The target was a cupin from the Terrabacteria group.

Target sequence: MPIYDQESLEPKEIHPGVKVRIMHGENIMMMLVDISPGATVPTHTHENEQAGRVLSGSFKLVIDGKEHDLKEGDHYMIPSNVPHSAHGTSSNSLALDIFSPPREDYKKL

Starting minibinder sequence: MTEKEKELIRLYDLYMEAKEDKKLFKRNFKESLLDKIENPSNITKKEVNQVFENFEKHLAYYEEEMEKTMKDIKKLVQ

The predicted pose of the binder on its target:
């Protein structure tokens, strides 16, 4: 299996102030998500089941219209096709998101 | 329900989603600024400028989505 270090992955900006680094195999995708202060990932859905963990900082995760203030060490699970959005706070934050199956749209980044 | 009526409902839902996202975004942005004032750190002019640039881009995104959706609604009902 390939080993990834932080310097081998080029971040791609998917929304203003939101950058992602993608790693995937056949059935699982890992994504590092950097959220700058005040940046947002607009409400969206996808068929992929999503799990995640806040690695540093904090952000607000809105799942099915309910707001959750997350901080370092918190985990989340977003079922298939549930609407969600993410909202940065006053500092940079970093999360590890996991998708199954892999997001096909993100393979092209 | 007719296909036209289904499309109007879909467009209305998209418009309201963008409207609610814009409202939440503006509230969250205010909260993040207030939090930064209460918990100051090494803040540079570059960081402040980037925060406001991102705010303007996000605001424009929501406003454009609402405008496009409203345009489509108007075309469909005329």
């Amino acid at each position: 299996m390939p080993i990834y270090d932080q310097e081998s992955l080029e971040p791609k900006e998917i929304h203003p102030g939101v950058k992602v680094r993608i790693m995937h195999g056949e059935n699982i995708m890992m994504m590092l998500v950097d959220i700058s202060p005040g940046a947002t990932v607009p409400t969206h859905t996808h068929e992929n089941e999503q799990a995640g963990r806040v690695l540093s900082g904090s952000f607000k995760l809105v799942i099915d219209g309910k707001e959750h203030d997350l901080k370092e060490g918190d985990h989340y699970m977003i079922p298939s096709n549930v609407p969600h959005s993410a909202h940065g706070t006053s500092s940079n934050s970093l999360a590890l998101d996991i998708f199954s199956p892999p997001r096909e749209d993100y393979k092209k980044l | 329900m007719t296909e036209k009526e289904k499309e109007l409902i879909r467009l209305y839902d998209l418009y309201m989603e963008a409207k609610e996202d814009k409202k939440l975004f503006k509230r969250n942005f205010k909260e993040s600024l207030l939090d930064k004032i209460e918990n100051p750190s090494n803040i540079t002019k570059k960081e402040v400028n980037q925060v406001f640039e991102n705010f303007e881009k996000h605001l424009a995104y929501y406003e454009e989505e609402m405008e496009k959706t409203m345009k489509d609604i108007k075309k469909l009902v005329q």

All structures and binding outcomes described here were predicted by computation, and none was measured.

## Design 1: S32->Q

With the starting sequence as the reference, the predicted binding outcome for S32->Q was a wash. Serine and glutamine at this helix 1 position both lay against target T89. Nearby contacts with target T40 and H87 were lost while helix 2 gained others with target S36 and P37, to no net advantage.

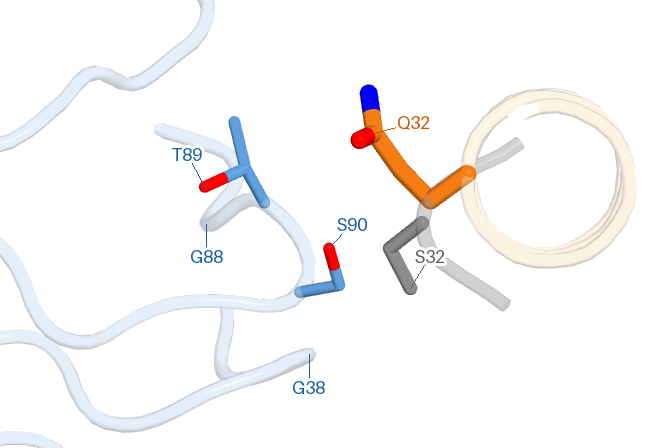
S32->Q is shown with target G38, G88, T89 and S90, with the old side chain in gray, the new one in orange and target residues in blue. Here and below, any dashes link polar atoms that lie close in one sampled model; a bond that most other predictions lack is treated as absent in the text.

## Design 2: D21->N

In simulations of the complex, the D21->N variant was predicted to bind less favorably than the reference. The helix 1 aspartate had hydrogen-bonded to both the backbone and side chain of target loop residue T43, whereas the variant could not be placed reliably. Asparagine is similar in size but neutral, with a donor in place of an acceptor oxygen, so the site may need the carboxylate itself.

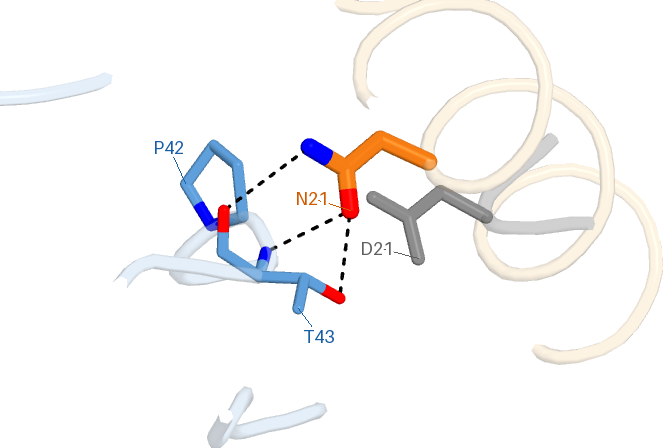
D21->N is shown beside target P42 and T43.

## Design 3: E17->D

The E17->D change seemed binding-neutral in the prediction. Both acids rested against target T43 from helix 1, so shortening the side chain preserved that contact. Small gains and losses elsewhere appeared to offset each other, and the reference was kept.

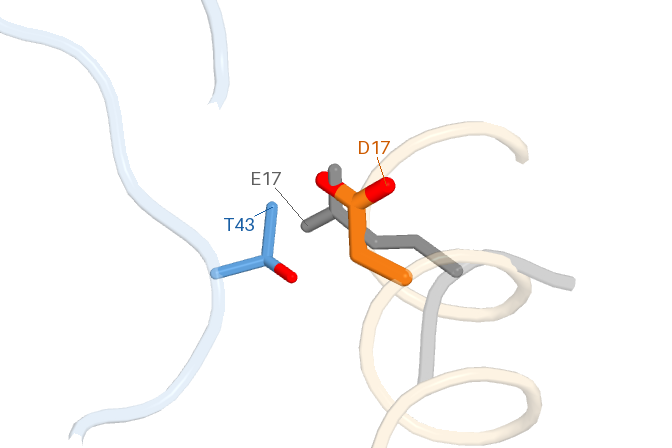
E17->D is shown beside target T43.

## Design 4: E31->R

For E31->R, the computed binding outcome relative to the reference was a loss. The helix 1 glutamate had formed a salt bridge with K60 on a target strand. No dependable pose emerged for the variant, but replacing an attractive charge pair with neighboring positive charges was a plausible cause.

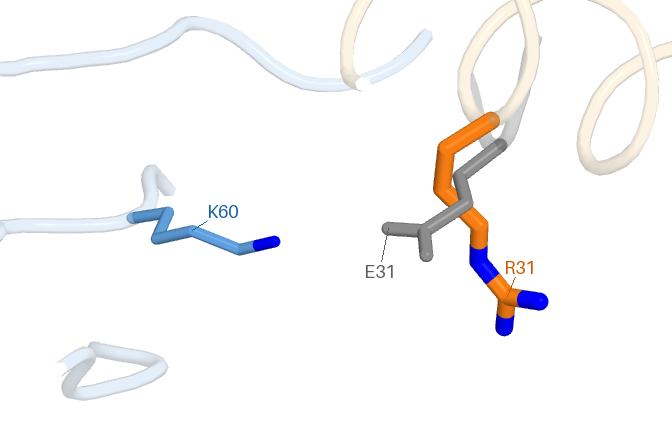
E31->R is shown with target K60.

## Design 5: H58->Q

When modelled with the target, H58->Q bound about as favorably as the reference. The helix 2 histidine had hydrogen-bonded to the backbone of target P16 and T40 and packed against target P16, A39 and T40. Glutamine kept only the packing with P16, and binder Y62 lost contact with target T40. The histidine's hydrogen bonds therefore seemed dispensable in this background, although the change was not adopted.

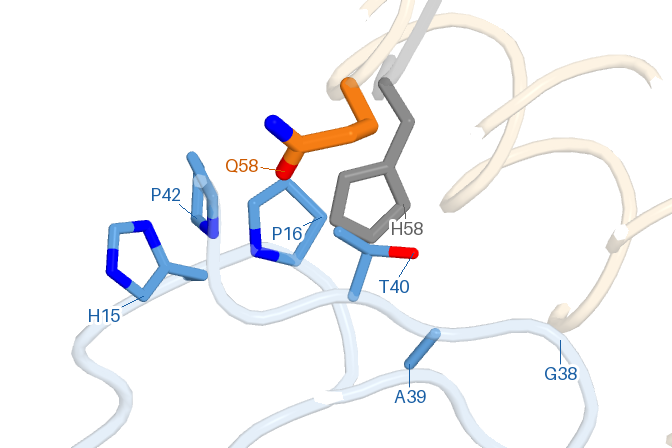
H58->Q is shown among target H15, P16, G38, A39, T40 and P42.

## Design 6: L24->N

The L24->N change appeared to hurt predicted binding. Leucine on helix 1 had lain against H87 on a target strand, and the asparagine variant gave no trustworthy arrangement of the complex. A smaller, polar amide was probably a poor substitute for a nonpolar side chain covering the histidine ring.

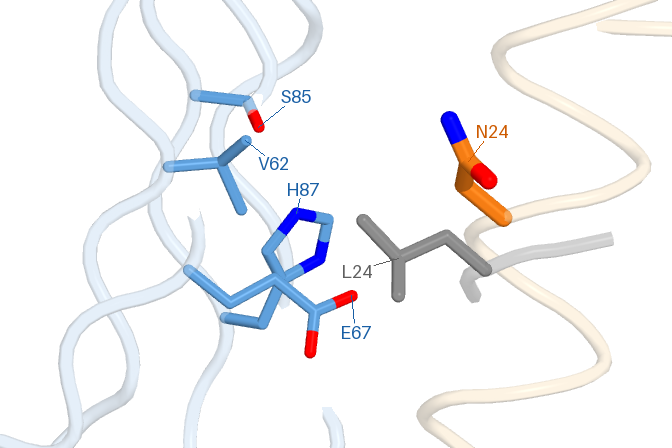
L24->N is shown with target V62, E67, S85 and H87.

## Design 7: L24->K

Against the reference, L24->K produced a loss in predicted binding. The variant's position on the target was uncertain, leaving it unclear what replaced the leucine's contact with target H87. Lysine has a long aliphatic stem but a charged tip. Together with the asparagine result, this suggested a preference for a fully nonpolar side chain.

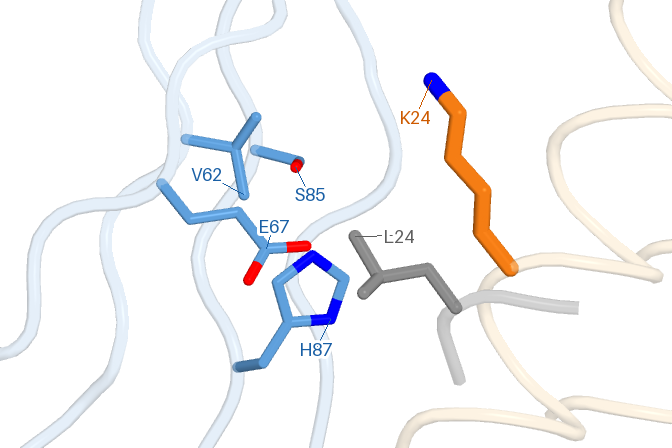
L24->K is shown with target V62, E67, S85 and H87.

## Design 8: E17->W

In the simulated complex, the E17->W variant was predicted to bind more favorably than the reference. Glutamate had touched only target T43, while tryptophan extended across target T43, T45 and P83. The broad indole ring probably covered threonine methyl groups and a proline ring that neither acid had engaged so fully.

Elsewhere, binder L24 gained contact with target K60, and binder H58 and Y62 gained hydrogen bonds to target T40, in place of packing in the case of Y62. Binder N28 and S32 lost their respective contacts with target H87 and T89. The change was carried forward, and this design became the reference.

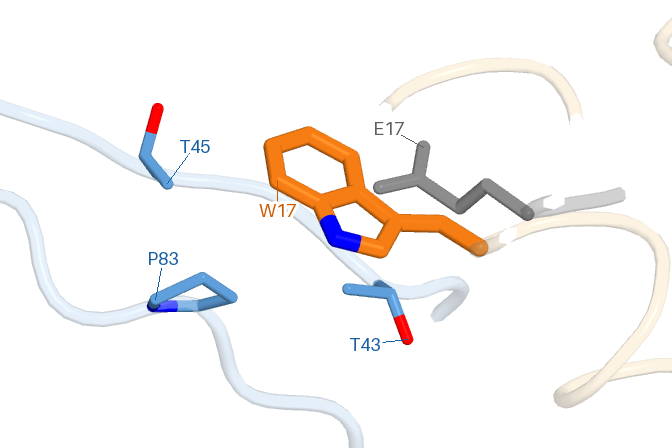
E17->W is shown with target T43, T45 and P83.

## Design 9: F25->L

The F25->L change appeared to help predicted binding greatly. Phenylalanine on helix 1 had packed against target T40, whereas leucine only grazed target G38 and T40, so the local contacts did not explain the gain. New contacts arose on helix 2, where binder E47 met target P37 and S91 and binder Q50 met target P37.

One interpretation was that removing a bulky, rigid ring let the helices settle more closely against the target loops. This design, carrying E17->W/F25->L, became the reference.

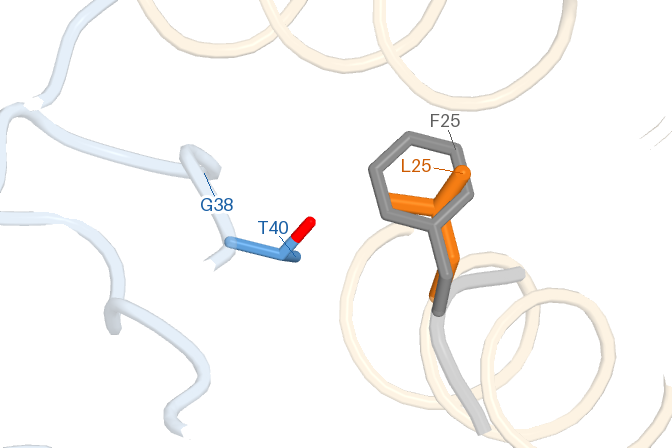
F25->L is shown beside target G38 and T40.

## Design 10: H58->T

With the updated reference as the comparison, the predicted binding outcome for H58->T was a loss. Histidine had packed and hydrogen-bonded across the target loops bearing P16 and T40, but threonine scarcely reached either residue. Binder E47 also lost contact with target S91, and binder N54 with target G38.

Glutamine had given up the hydrogen bonds without penalty while still reaching target P16, so inadequate length was a likelier cause than those bonds alone. Threonine's branching also suits helices poorly. The comparison remained tentative because the two changes were made in different references.

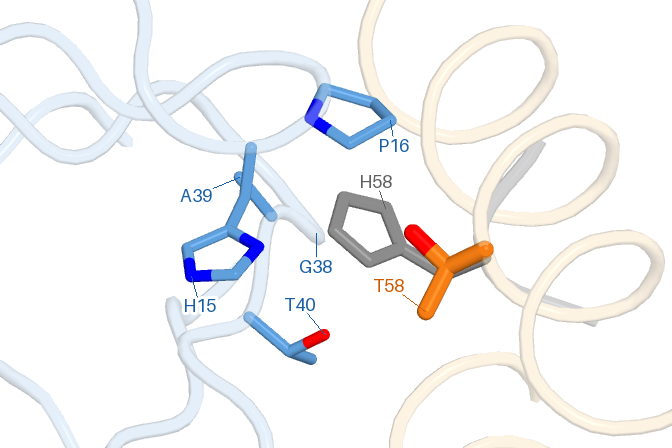
H58->T is shown among target H15, P16, G38, A39 and T40.

## Design 11: D21->I

In complex with the target, the D21->I variant was predicted to bind far less favorably than the reference. Aspartate had packed against target T43 and hydrogen-bonded to its backbone and side chain, while the variant had no reliable binding pose. An isoleucine side chain cannot form such bonds and might leave the target's polar groups covered but unpaired. As with asparagine, the result pointed to a need for the carboxylate.

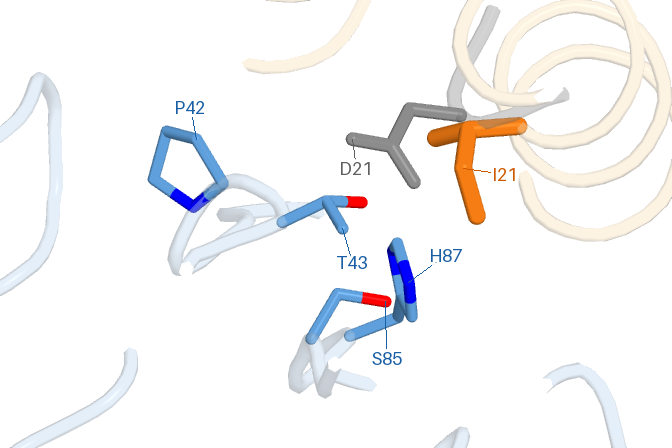
D21->I is shown with target P42, T43, S85 and H87.

## Design 12: W17->T

The W17->T change seemed to hurt computed binding severely. Threonine retained the contact with target T43 but lost those with T45 and P83, and added packing between binder D35 and target S90 did not compensate. Glutamate, aspartate and threonine had all engaged T43 alone, supporting the inference that tryptophan's advantage lay in its wider coverage.

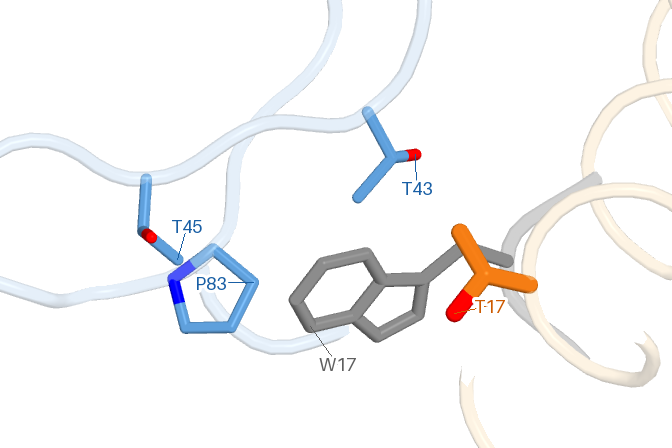
W17->T is shown with target T43, T45 and P83.

## Design 13: R27->Q

For R27->Q, predicted binding came out level with the reference. The helix 1 arginine had formed a salt bridge with target E67 while sitting near the like charge of target K60. Glutamine made no persistent contact with the target, though binder N28 gained a hydrogen bond to target K60. Removing an attraction and a repulsion together may have left the balance unchanged, and arginine was retained.

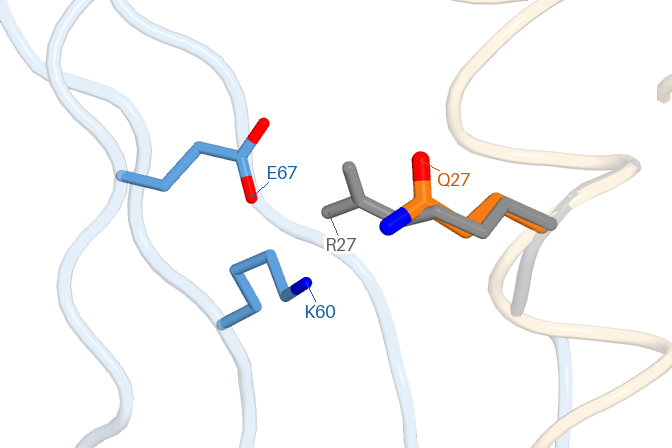
R27->Q is shown with target K60 and E67.

## Design 14: E47->Y

The modelled E47->Y variant bound about as well as the reference. Glutamate on helix 2 had rested against target P37 and S91, and tyrosine instead met target P37 and S90. Binder K36 lost its hydrogen bond to the backbone of target S90. The aromatic ring seemed to exchange contacts without adding useful coverage, and it was not kept.

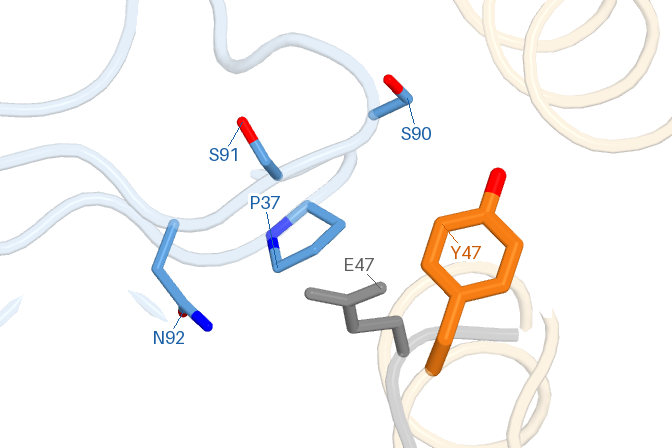
E47->Y is shown with target P37, S90, S91 and N92.

## Design 15: D35->S

The D35->S change looked neutral for predicted binding. Aspartate on helix 1 had hydrogen-bonded to target S90, which the shorter serine only brushed. That bond apparently contributed little, perhaps because water could readily replace it. The reference stayed as it was.

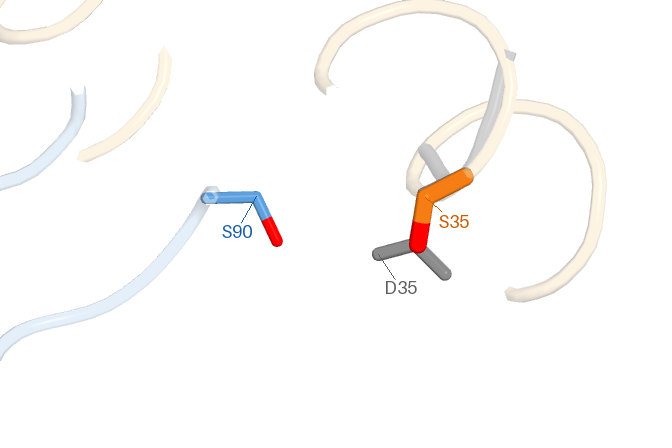
D35->S is shown beside target S90.

## Design 16: L24->P

Compared with the reference, the computed binding outcome for L24->P was a large loss. Leucine had packed against target K60 and H87, and proline kept only the H87 contact. Proline also lacks the backbone amide hydrogen needed within a helix, so it may have distorted helix 1 near binder D21. Nonpolar character alone did not appear sufficient at this position.

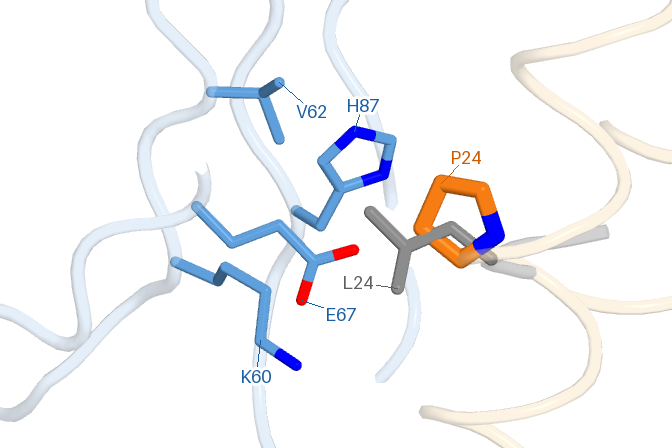
L24->P is shown with target K60, V62, E67 and H87.

## Design 17: K57->A

In the simulated complex, the K57->A variant was predicted to bind about as favorably as the reference. Alanine on helix 2 still touched target P16, as lysine had. The part of the side chain nearest the backbone was probably enough for this contact, with little contribution from the charge. The change was not carried forward.

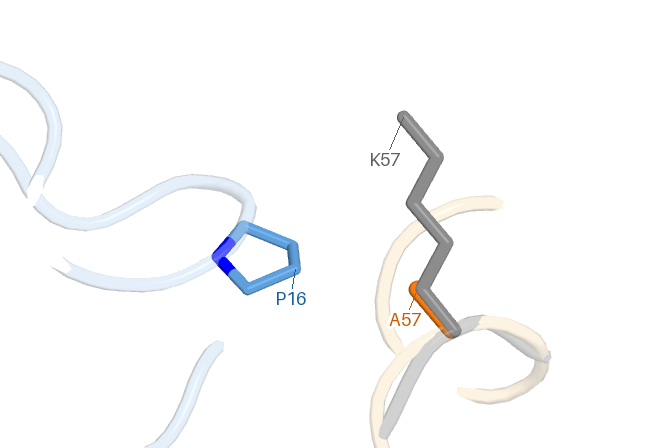
K57->A is shown beside target P16.

## Design 18: Q50->Y

The Q50->Y change seemed to leave predicted binding about the same. Glutamine on helix 2 had lain against target P37, and tyrosine kept that contact while also reaching target S36. Covering a small polar residue may have offered little benefit, and the reference was retained.

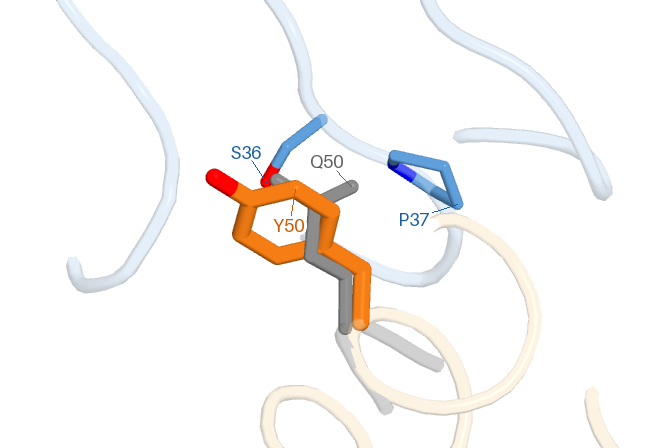
Q50->Y is shown with target S36 and P37.

## Final design and target preferences

The best design overall was design 9, E17->W/F25->L. Its predicted binding was far better than that of the starting sequence, and its interface was modelled with confidence.

Final minibinder sequence: MTEKEKELIRLYDLYMWAKEDKKLLKRNFKESLLDKIENPSNITKKEVNQVFENFEKHLAYYEEEMEKTMKDIKKLVQ

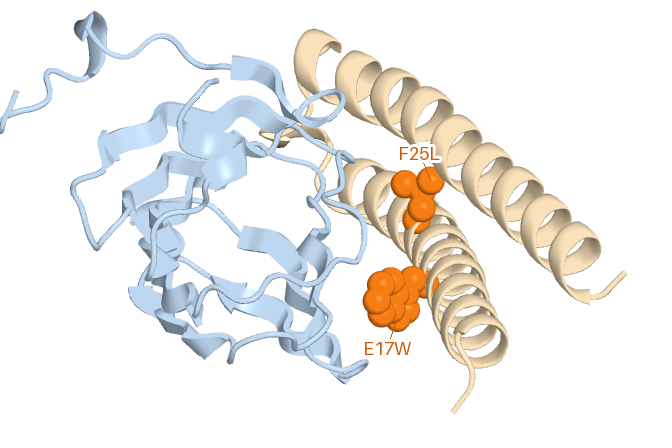
The whole final complex is shown with the target in pale blue, the binder in pale orange and the side chains changed by E17->W/F25->L as orange spheres.

On binder helix 1, the predictions favored a broad aromatic side chain at position 17 to span target T43, T45 and P83, an aspartate at 21 to hydrogen-bond with target T43, and a helix-compatible nonpolar residue, leucine, at 24 against target K60 and H87. Leucine was strongly preferred to phenylalanine at 25, possibly through a better fit of the whole binder. On helix 2, position 58 appeared to need enough length to reach target P16, as histidine and glutamine did.

The predictions disfavored shrinking binder position 17 to threonine, replacing the carboxylate at 21, placing asparagine, lysine or proline at 24, and using threonine at 58. Arginine at 31, near target K60, was also unfavorable in the starting background, although the original salt bridge was not among the final contacts. Binder positions 27, 32, 35, 47, 50 and 57 each tolerated the one alternative tried, making them the likeliest places to vary the sequence without a loss of predicted binding.